# A minibinder for a putative restriction endonuclease domain

The target was a putative restriction endonuclease domain-containing protein from Sphingobacteriaceae, and the sequence used may represent just one domain. Its site combined a strand, a neighboring helical surface and the amino-terminal segment. All structures and outcomes described here were computed, and none was measured.

Target sequence: MKHVIDIPRTAMEVFNMLPEGTRCEVIDNTLYMSPSPNYDHQDLLGDIFVMLKEATTKNQWGKVFIAPFDVYLSGEADVVQPDLIFVKDQHNSIIQKNGIHGVPDLVIELLSSNKSYDTKKKFDLYQRNLIPEYIIIDPETKEVWQYLLGEDGRYEQIASEKGRLVVSALNAQFSF

Starting 66-residue binder: RPYLEFNFDEVMKLLPRFERGELDEDEFEYLIPYAEVIGDDELVRELIDEARRKGYKYDFRFFRRR

In silico complex, binder last:
Amino acid sequence: MKHVIDIPRTAMEVFNMLPEGTRCEVIDNTLYMSPSPNYDHQDLLGDIFVMLKEATTKNQWGKVFIAPFDVYLSGEADVVQPDLIFVKDQHNSIIQKNGIHGVPDLVIELLSSNKSYDTKKKFDLYQRNLIPEYIIIDPETKEVWQYLLGEDGRYEQIASEKGRLVVSALNAQFSF
Amino acid sequence: RPYLEFNFDEVMKLLPRFERGELDEDEFEYLIPYAEVIGDDELVRELIDEARRKGYKYDFRFFRRR
Repeated sequence: MKHVIDIPRTAMEVFNMLPEGTRCEVIDNTLYMSPSPNYDHQDLLGDIFVMLKEATTKNQWGKVFIAPFDVYLSGEADVVQPDLIFVKDQHNSIIQKNGIHGVPDLVIELLSSNKSYDTKKKFDLYQRNLIPEYIIIDPETKEVWQYLLGEDGRYEQIASEKGRLVVSALNAQFSF
Repeated sequence: RPYLEFNFDEVMKLLPRFERGELDEDEFEYLIPYAEVIGDDELVRELIDEARRKGYKYDFRFFRRR
């Protein structure tokens, strides 16, 4: 039992010790590991990434990222890998080789088996970090929940329709 | 792979109790996957050996799938 003394003391210490590519998130000193995405998740994620990447590249609006790519939030105390991330060109200083260190302009999460993680835990994390736009998509039903950060620092839900992605950060919309 | 969640305040409570031989079956079931996640093969072995000595059953096939 001698090595028990050398065990990491925080969730972030564990995250930093794990092999590169381990799917692991840290929120509020808690380590989260999720199962691999299913077919519906991967299929829709790819389609949305292509649409966003094409539009943002053509119009030179910023950079789009697809998971896995680390986003460090809460003064570096938390780390997540959102399914899709957008950073405006004017905010590109937060983009570093090992991840995004700061507040992206948009986060999109596709629902997995643990829906409360996206609708409660990550919702709260993104809201308190003042991420301007958070979009949740159910890959099975194609339902969309869009949240815009209000002046009071709280998300306000915007009316959405199935199979339509309205992105306020891009002033654009897409069908899927 | 199962969804896993480790609150580190709970992990830090369990480690001293392991050192004193005080873990119950549920606590081994919490702490063994943690040891696997951090890649500490020696800790995994020590936890499994202690669980076996206490008569607790644990399915080692879960470790082979990592």

The binder's first strand paired with the target strand running from Thr30 to Met33, while its helices covered target residues including Met1, His3, Val4, Ile7 and Val14. Each round was compared with the parent sequence, the best design up to that point.

## Round 1: E5L

Binder Glu5, in the pairing strand, lay against target Tyr32. Predicted binding under E5L was impaired. The variant had no reliable bound pose, so contacts could not explain why leucine fared worse.

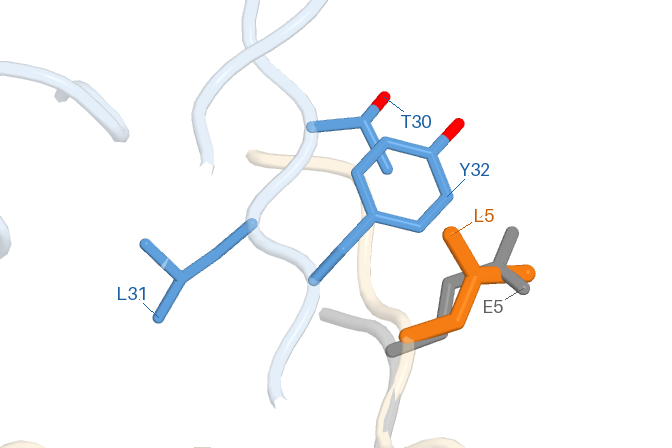
E5L beside target Thr30, Leu31 and Tyr32, with the old side chain gray, the new one orange and target residues blue. Throughout, dashed lines are the polar contacts of just the one model drawn; the text goes by what most predictions agree on, which may be fewer bonds.

## Round 2: N7D

Binder Asn7, further along the strand, hydrogen-bonded to target Thr30. When introduced, N7D had essentially no effect on predicted binding. Asp7 only grazed target Asn29 and Thr30, while binder Glu46 gained contact with target Met1. The hydrogen bond appeared dispensable, and the parent was retained.

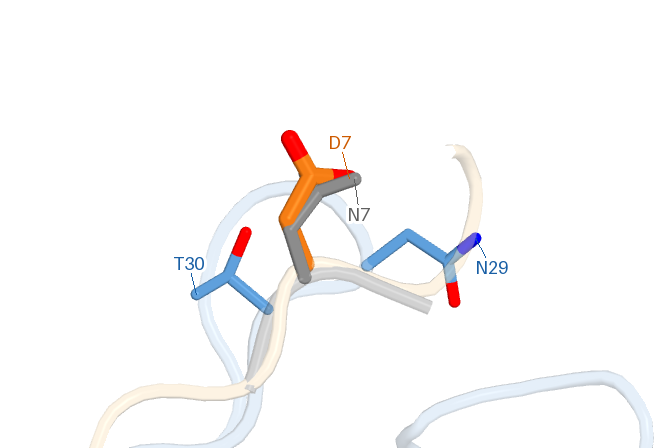
N7D with target Asn29 and Thr30.

## Round 3: E42Y

Glu42, in the binder's third helix, rested on target His3. Swapping in E42Y left an about equally good binder in the prediction. Tyr42 met the same histidine, suggesting that this contact did not depend on a negative charge. Glu42 stayed.

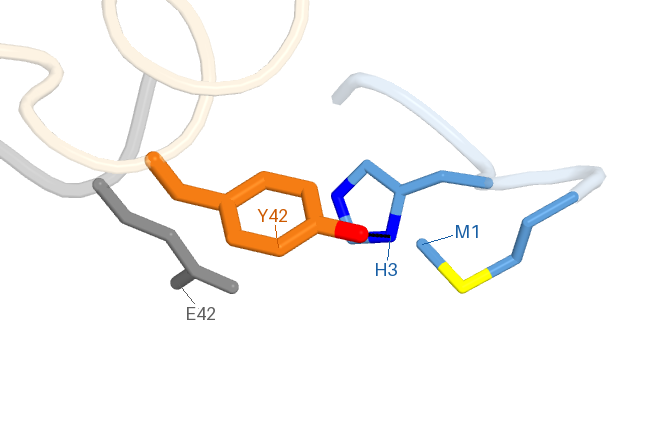
E42Y with target Met1 and His3.

## Round 4: R1N, F8E and I38Y

Binder Arg1 brushed target Pro35 and Ser36, and Ile38, in the second helix, touched target Val14. Phe8, in the first helix, covered target Pro8 through Ala11 and Val14, and its backbone bonded to that of Asn29.

Modelled binding under R1N, F8E and I38Y was impaired, and no dependable pose emerged. Placing a charge or a larger polar ring near target Val14 could have been costly, but the substitutions were not tested separately.

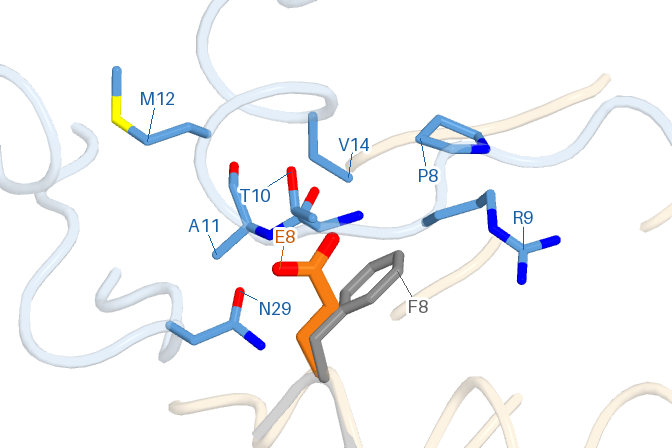
F8E, laid onto the parent's pose, with target Pro8 through Met12, Val14 and Asn29.

## Round 5: F6W

Binder Phe6, in the strand, met target Leu31 through both packing and backbone hydrogen bonding. Introducing F6W improved predicted binding. Trp6 kept both interactions and also reached target Met33, so it probably buried more nonpolar surface. This variant became the parent sequence.

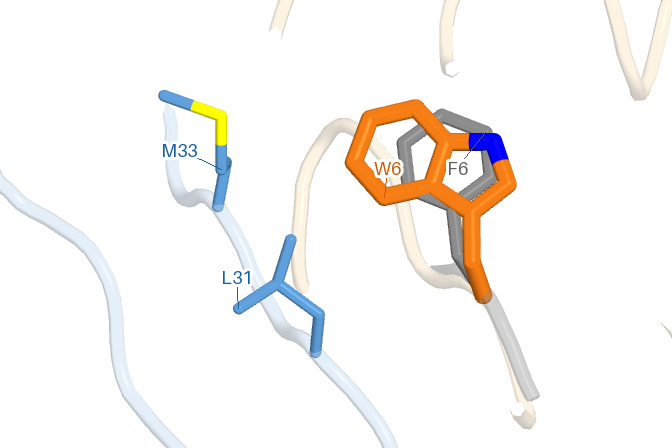
F6W with target Leu31 and Met33.

## Round 6: W6L

Binder Trp6 spanned target Leu31 and Met33. Swapping in W6L gave a binder predicted to be stronger, and it was carried forward.

Leu6 kept the backbone bond to Leu31 but lost the ring's packing. Elsewhere, binder Leu4 now packed against target Met33, Asp9 hydrogen-bonded to target Asn29, and Ile38 reached target Ile7, although binder Val37 lost target Leu18. A smaller but still hydrophobic side chain may have let the surrounding interface settle more favorably.

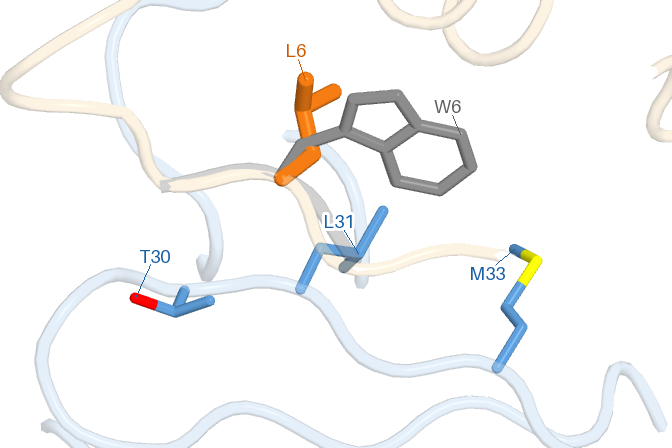
W6L with target Thr30, Leu31 and Met33.

## Round 7: Y3M

Tyr3, in the loop before the binder's strand, lay on target Met33, Ser34 and Pro35, with a backbone bond to Met33. Computed binding under Y3M was preserved. Met3 instead touched target Tyr32, Ser34 and Tyr117, and binder Glu5 gained target Thr30. One set of contacts seemingly compensated for the other, and the parent was unchanged.

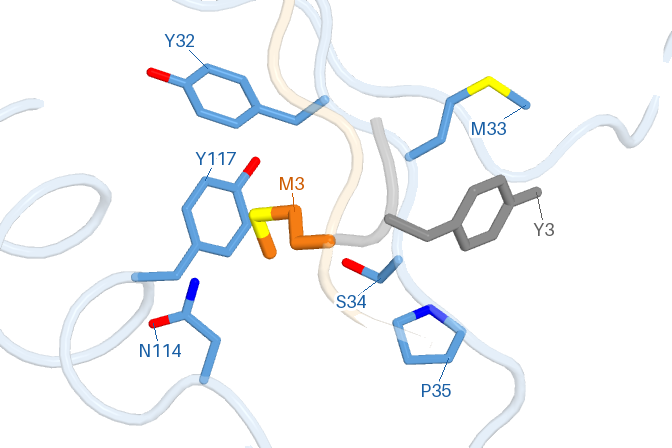
Y3M with target Tyr32 through Pro35, Asn114 and Tyr117.

## Round 8: L6G

Binder Leu6 paired with target Leu31 through its backbone. When introduced, L6G severely impaired predicted binding, leaving no credible pose. Glycine can form the same backbone bonds, but it is flexible and has no side chain, so it probably loosened the strand and left a nonpolar space unfilled.

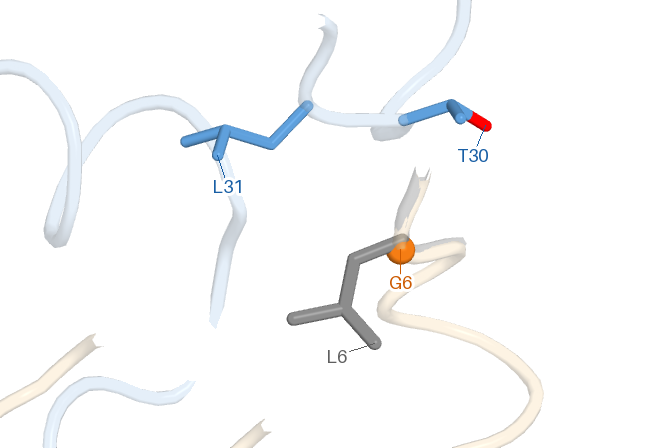
L6G with target Thr30 and Leu31.

## Round 9: E5H, Y34F and E46A

Binder Glu5 touched target Tyr32. Tyr34, in the second helix, packed against target Ile7 and hydrogen-bonded to the backbone of Pro8, while Glu46, in the third, had no consistent target contact.

Swapping in E5H, Y34F and E46A left a binder predicted to be weaker. His5 and Phe34 kept their packing partners, and Ala46 made no lasting contact. The hydrogen bond to Pro8 disappeared with the tyrosine hydroxyl, a plausible cost that could not be separated from the other changes.

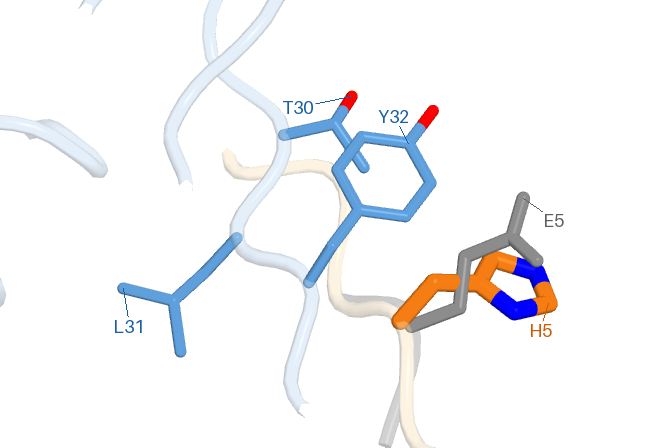
E5H with target Thr30, Leu31 and Tyr32.

## Round 10: Y3A, V37F and F63M

Binder Tyr3 covered target Met33 through Pro35. Val37, in the second helix, touched target Leu31, and Phe63, in the terminal loop, touched target Met33.

Predicted binding under Y3A, V37F and F63M was greatly impaired. Ala3 scarcely reached Met33, and Met63 had no persistent contact. Phe37 spread over target Val14, Leu18, Leu31 and Met33, and binder Phe8 gained Leu31. Lost packing near the chain ends or crowding at position 37 might have been responsible; additional contacts evidently did not guarantee a better fit.

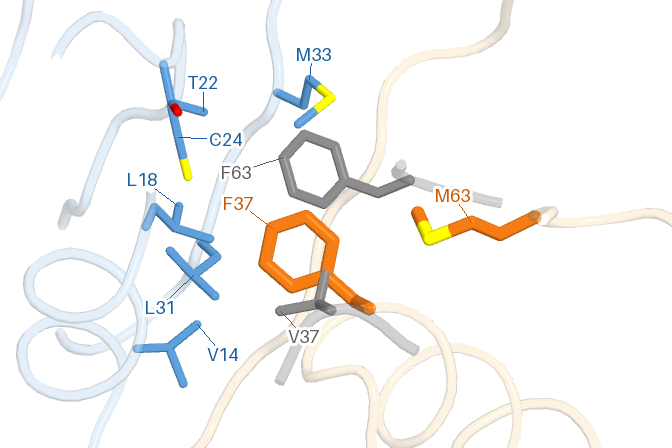
V37F and F63M with target Val14, Leu18, Thr22, Cys24, Leu31 and Met33.

## Round 11: E50D

Glu50, in the binder's third helix, made no regular contact with the target. Introducing E50D had no appreciable effect on modelled binding. Asp50 likewise stayed clear, as suited a conservative change outside the interface, and the parent was kept.

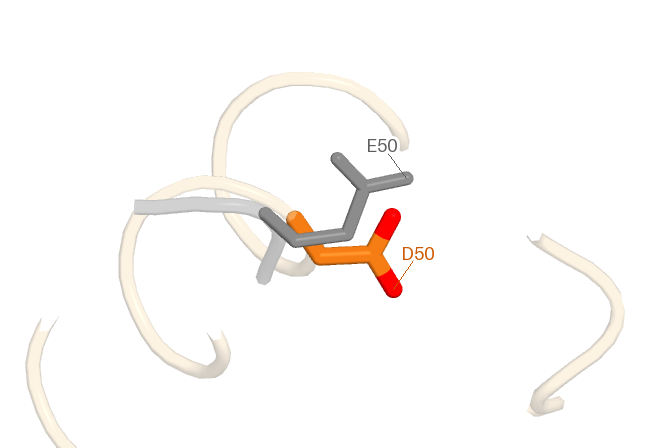
E50D, with no target residue close enough to be drawn.

## Round 12: E5Q, L6A and R66P

Binder Glu5 and Leu6 met target Tyr32 and Leu31, respectively, while the terminal Arg66 skimmed target Pro19. Swapping in E5Q, L6A and R66P left a much weaker binder in the prediction.

Gln5 and Ala6 preserved the strand contacts, and Pro66 had no steady partner, so contacts explained little. A loss of hydrophobic bulk at position 6 would have agreed with the glycine result, but alanine was not tested alone.

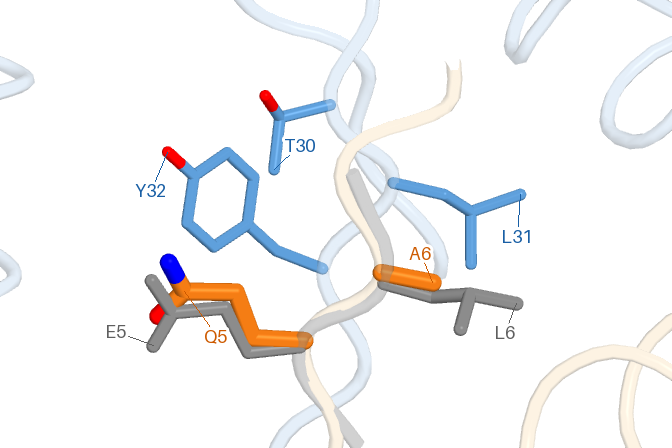
E5Q and L6A with target Thr30, Leu31 and Tyr32.

## Round 13: E19N

Glu19, in the binder's first helix, rested against target Val4. Predicted binding under E19N was preserved. The shorter Asn19 only brushed target Met1, Lys2 and Val4, and binder Ile38 lost target Ile7 and Val14. The contacts did not reveal why these losses were tolerated. Glu19 was retained.

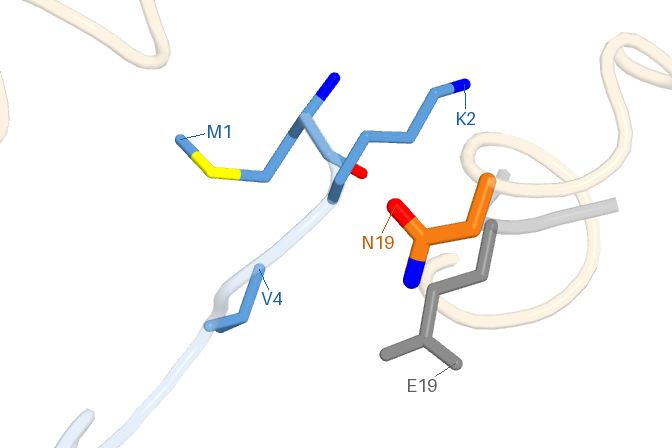
E19N with target Met1, Lys2 and Val4.

## Round 14: E5V

Binder Glu5 lay across target Tyr32. When introduced, E5V had little effect on computed binding, and the parent stood. Val5 kept the tyrosine contact, so a charge seemed unnecessary here. Valine's β-branched shape favors strands, which might explain why it was tolerated when leucine, in an earlier parent, was not.

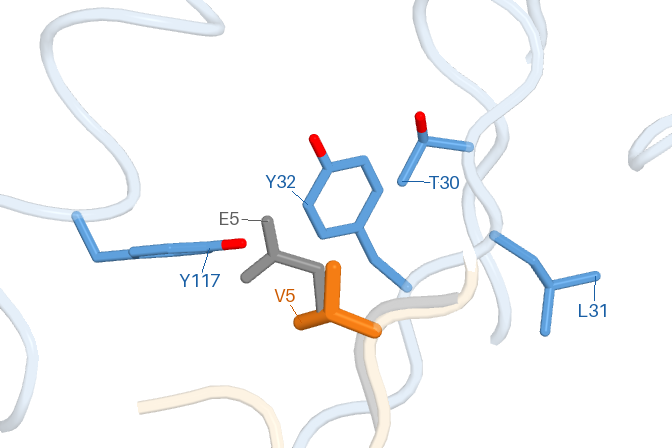
E5V with target Thr30, Leu31, Tyr32 and Tyr117.

## Round 15: L6E

Binder Leu6 was backbone-bonded to target Leu31. Swapping in L6E gave a binder predicted to be far weaker, with no trustworthy pose. Burying a carboxylate beside Leu31 would probably have stripped away its water without compensation, consistent with the hydrophobic residues that had fared better here.

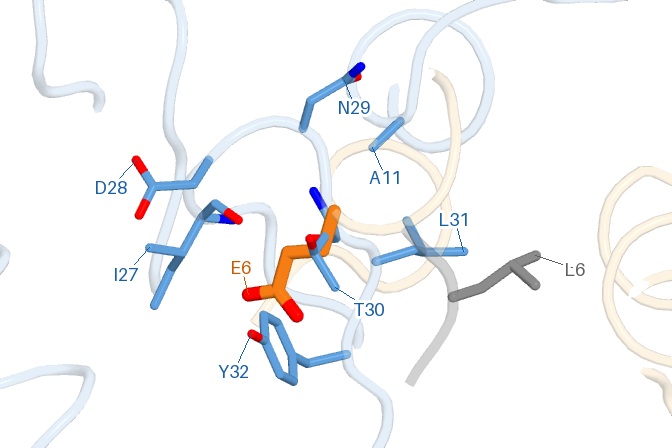
L6E, laid onto the parent's pose, with target Ala11 and Ile27 through Tyr32.

## Round 16: Y3M, F8M and E50D

Binder Tyr3 covered target Met33 through Pro35, and Glu50 lay outside the interface. Phe8 packed against target Thr10, Ala11 and Val14 and was backbone-bonded to Asn29.

Predicted binding under Y3M, F8M and E50D was improved, and all three were adopted. Met3 touched target Tyr32, Ser34, Asn114 and Tyr117. Met8 kept the phenylalanine's interactions and added target Arg9, while Asp50 remained out of contact. Binder Glu5 gained packing on target Thr30, and Leu6 on Leu31.

Flexible methionines may have followed the surface more closely than rigid rings. Y3M and E50D had each been neutral alone, but F8M was never tested singly, so the gain could be assigned only to the combination.

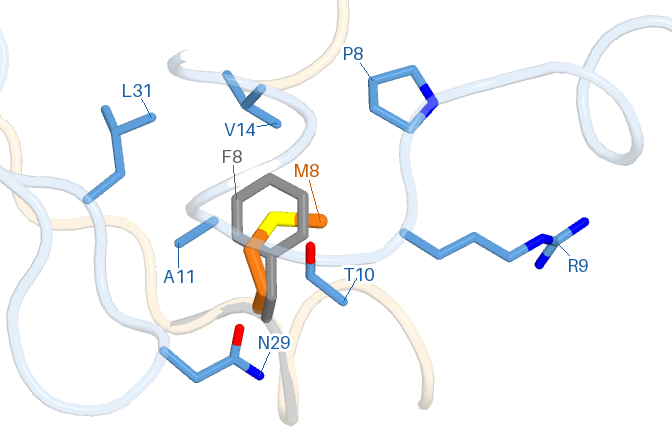
F8M with target Pro8 through Ala11, Val14, Asn29 and Leu31.

## The resulting design

The best design came from round 16 and differed from the start by Y3M, F6L, F8M and E50D. It was predicted to bind far better than the starting binder, through a confidently modelled interface.

Final sequence: RPMLELNMDEVMKLLPRFERGELDEDEFEYLIPYAEVIGDDELVRELIDDARRKGYKYDFRFFRRR

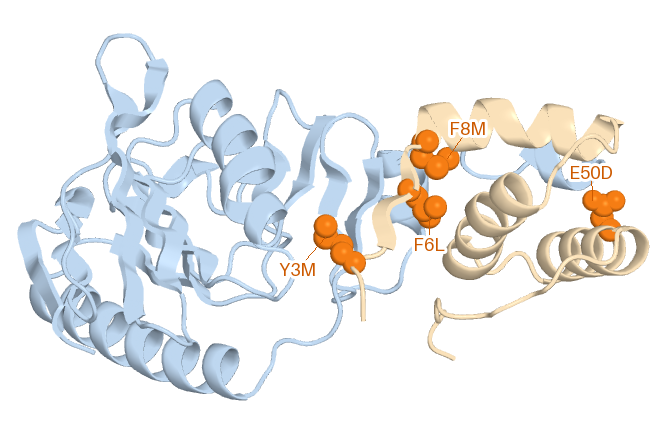
The whole final complex, with the target pale blue, the binder pale orange and side chains that differ from the start as orange spheres.

## What the predictions favored

The predictions favored a binder strand paired with the target's, with binder Leu4 and Leu6 backbone-bonded to target Met33 and Leu31. Position 6 was the clearest determinant: it called for a substantial hydrophobic side chain, with leucine ahead of tryptophan and tryptophan ahead of phenylalanine. Glycine and glutamate were strongly disfavored there.

Around that strand, the best model placed binder Met3 against target Tyr32 and Tyr117, and Met8 against target Ala11 and Val14. Binder Ile38 covered target Ile7, Pro8, Val14 and Met17, and Tyr34 offered both a ring to Ile7 and a hydroxyl to the Pro8 backbone. Shrinking position 3 or 6 to alanine, charging position 8, removing the Tyr34 hydroxyl and enlarging position 37 or 38 all occurred in poorer combinations, although their individual costs remained unknown.

Binder position 5 accepted glutamate or valine against target Tyr32, whereas leucine was disfavored. Positions 7, 19, 42 and 50 each tolerated the one substitution tried, with little change in predicted binding.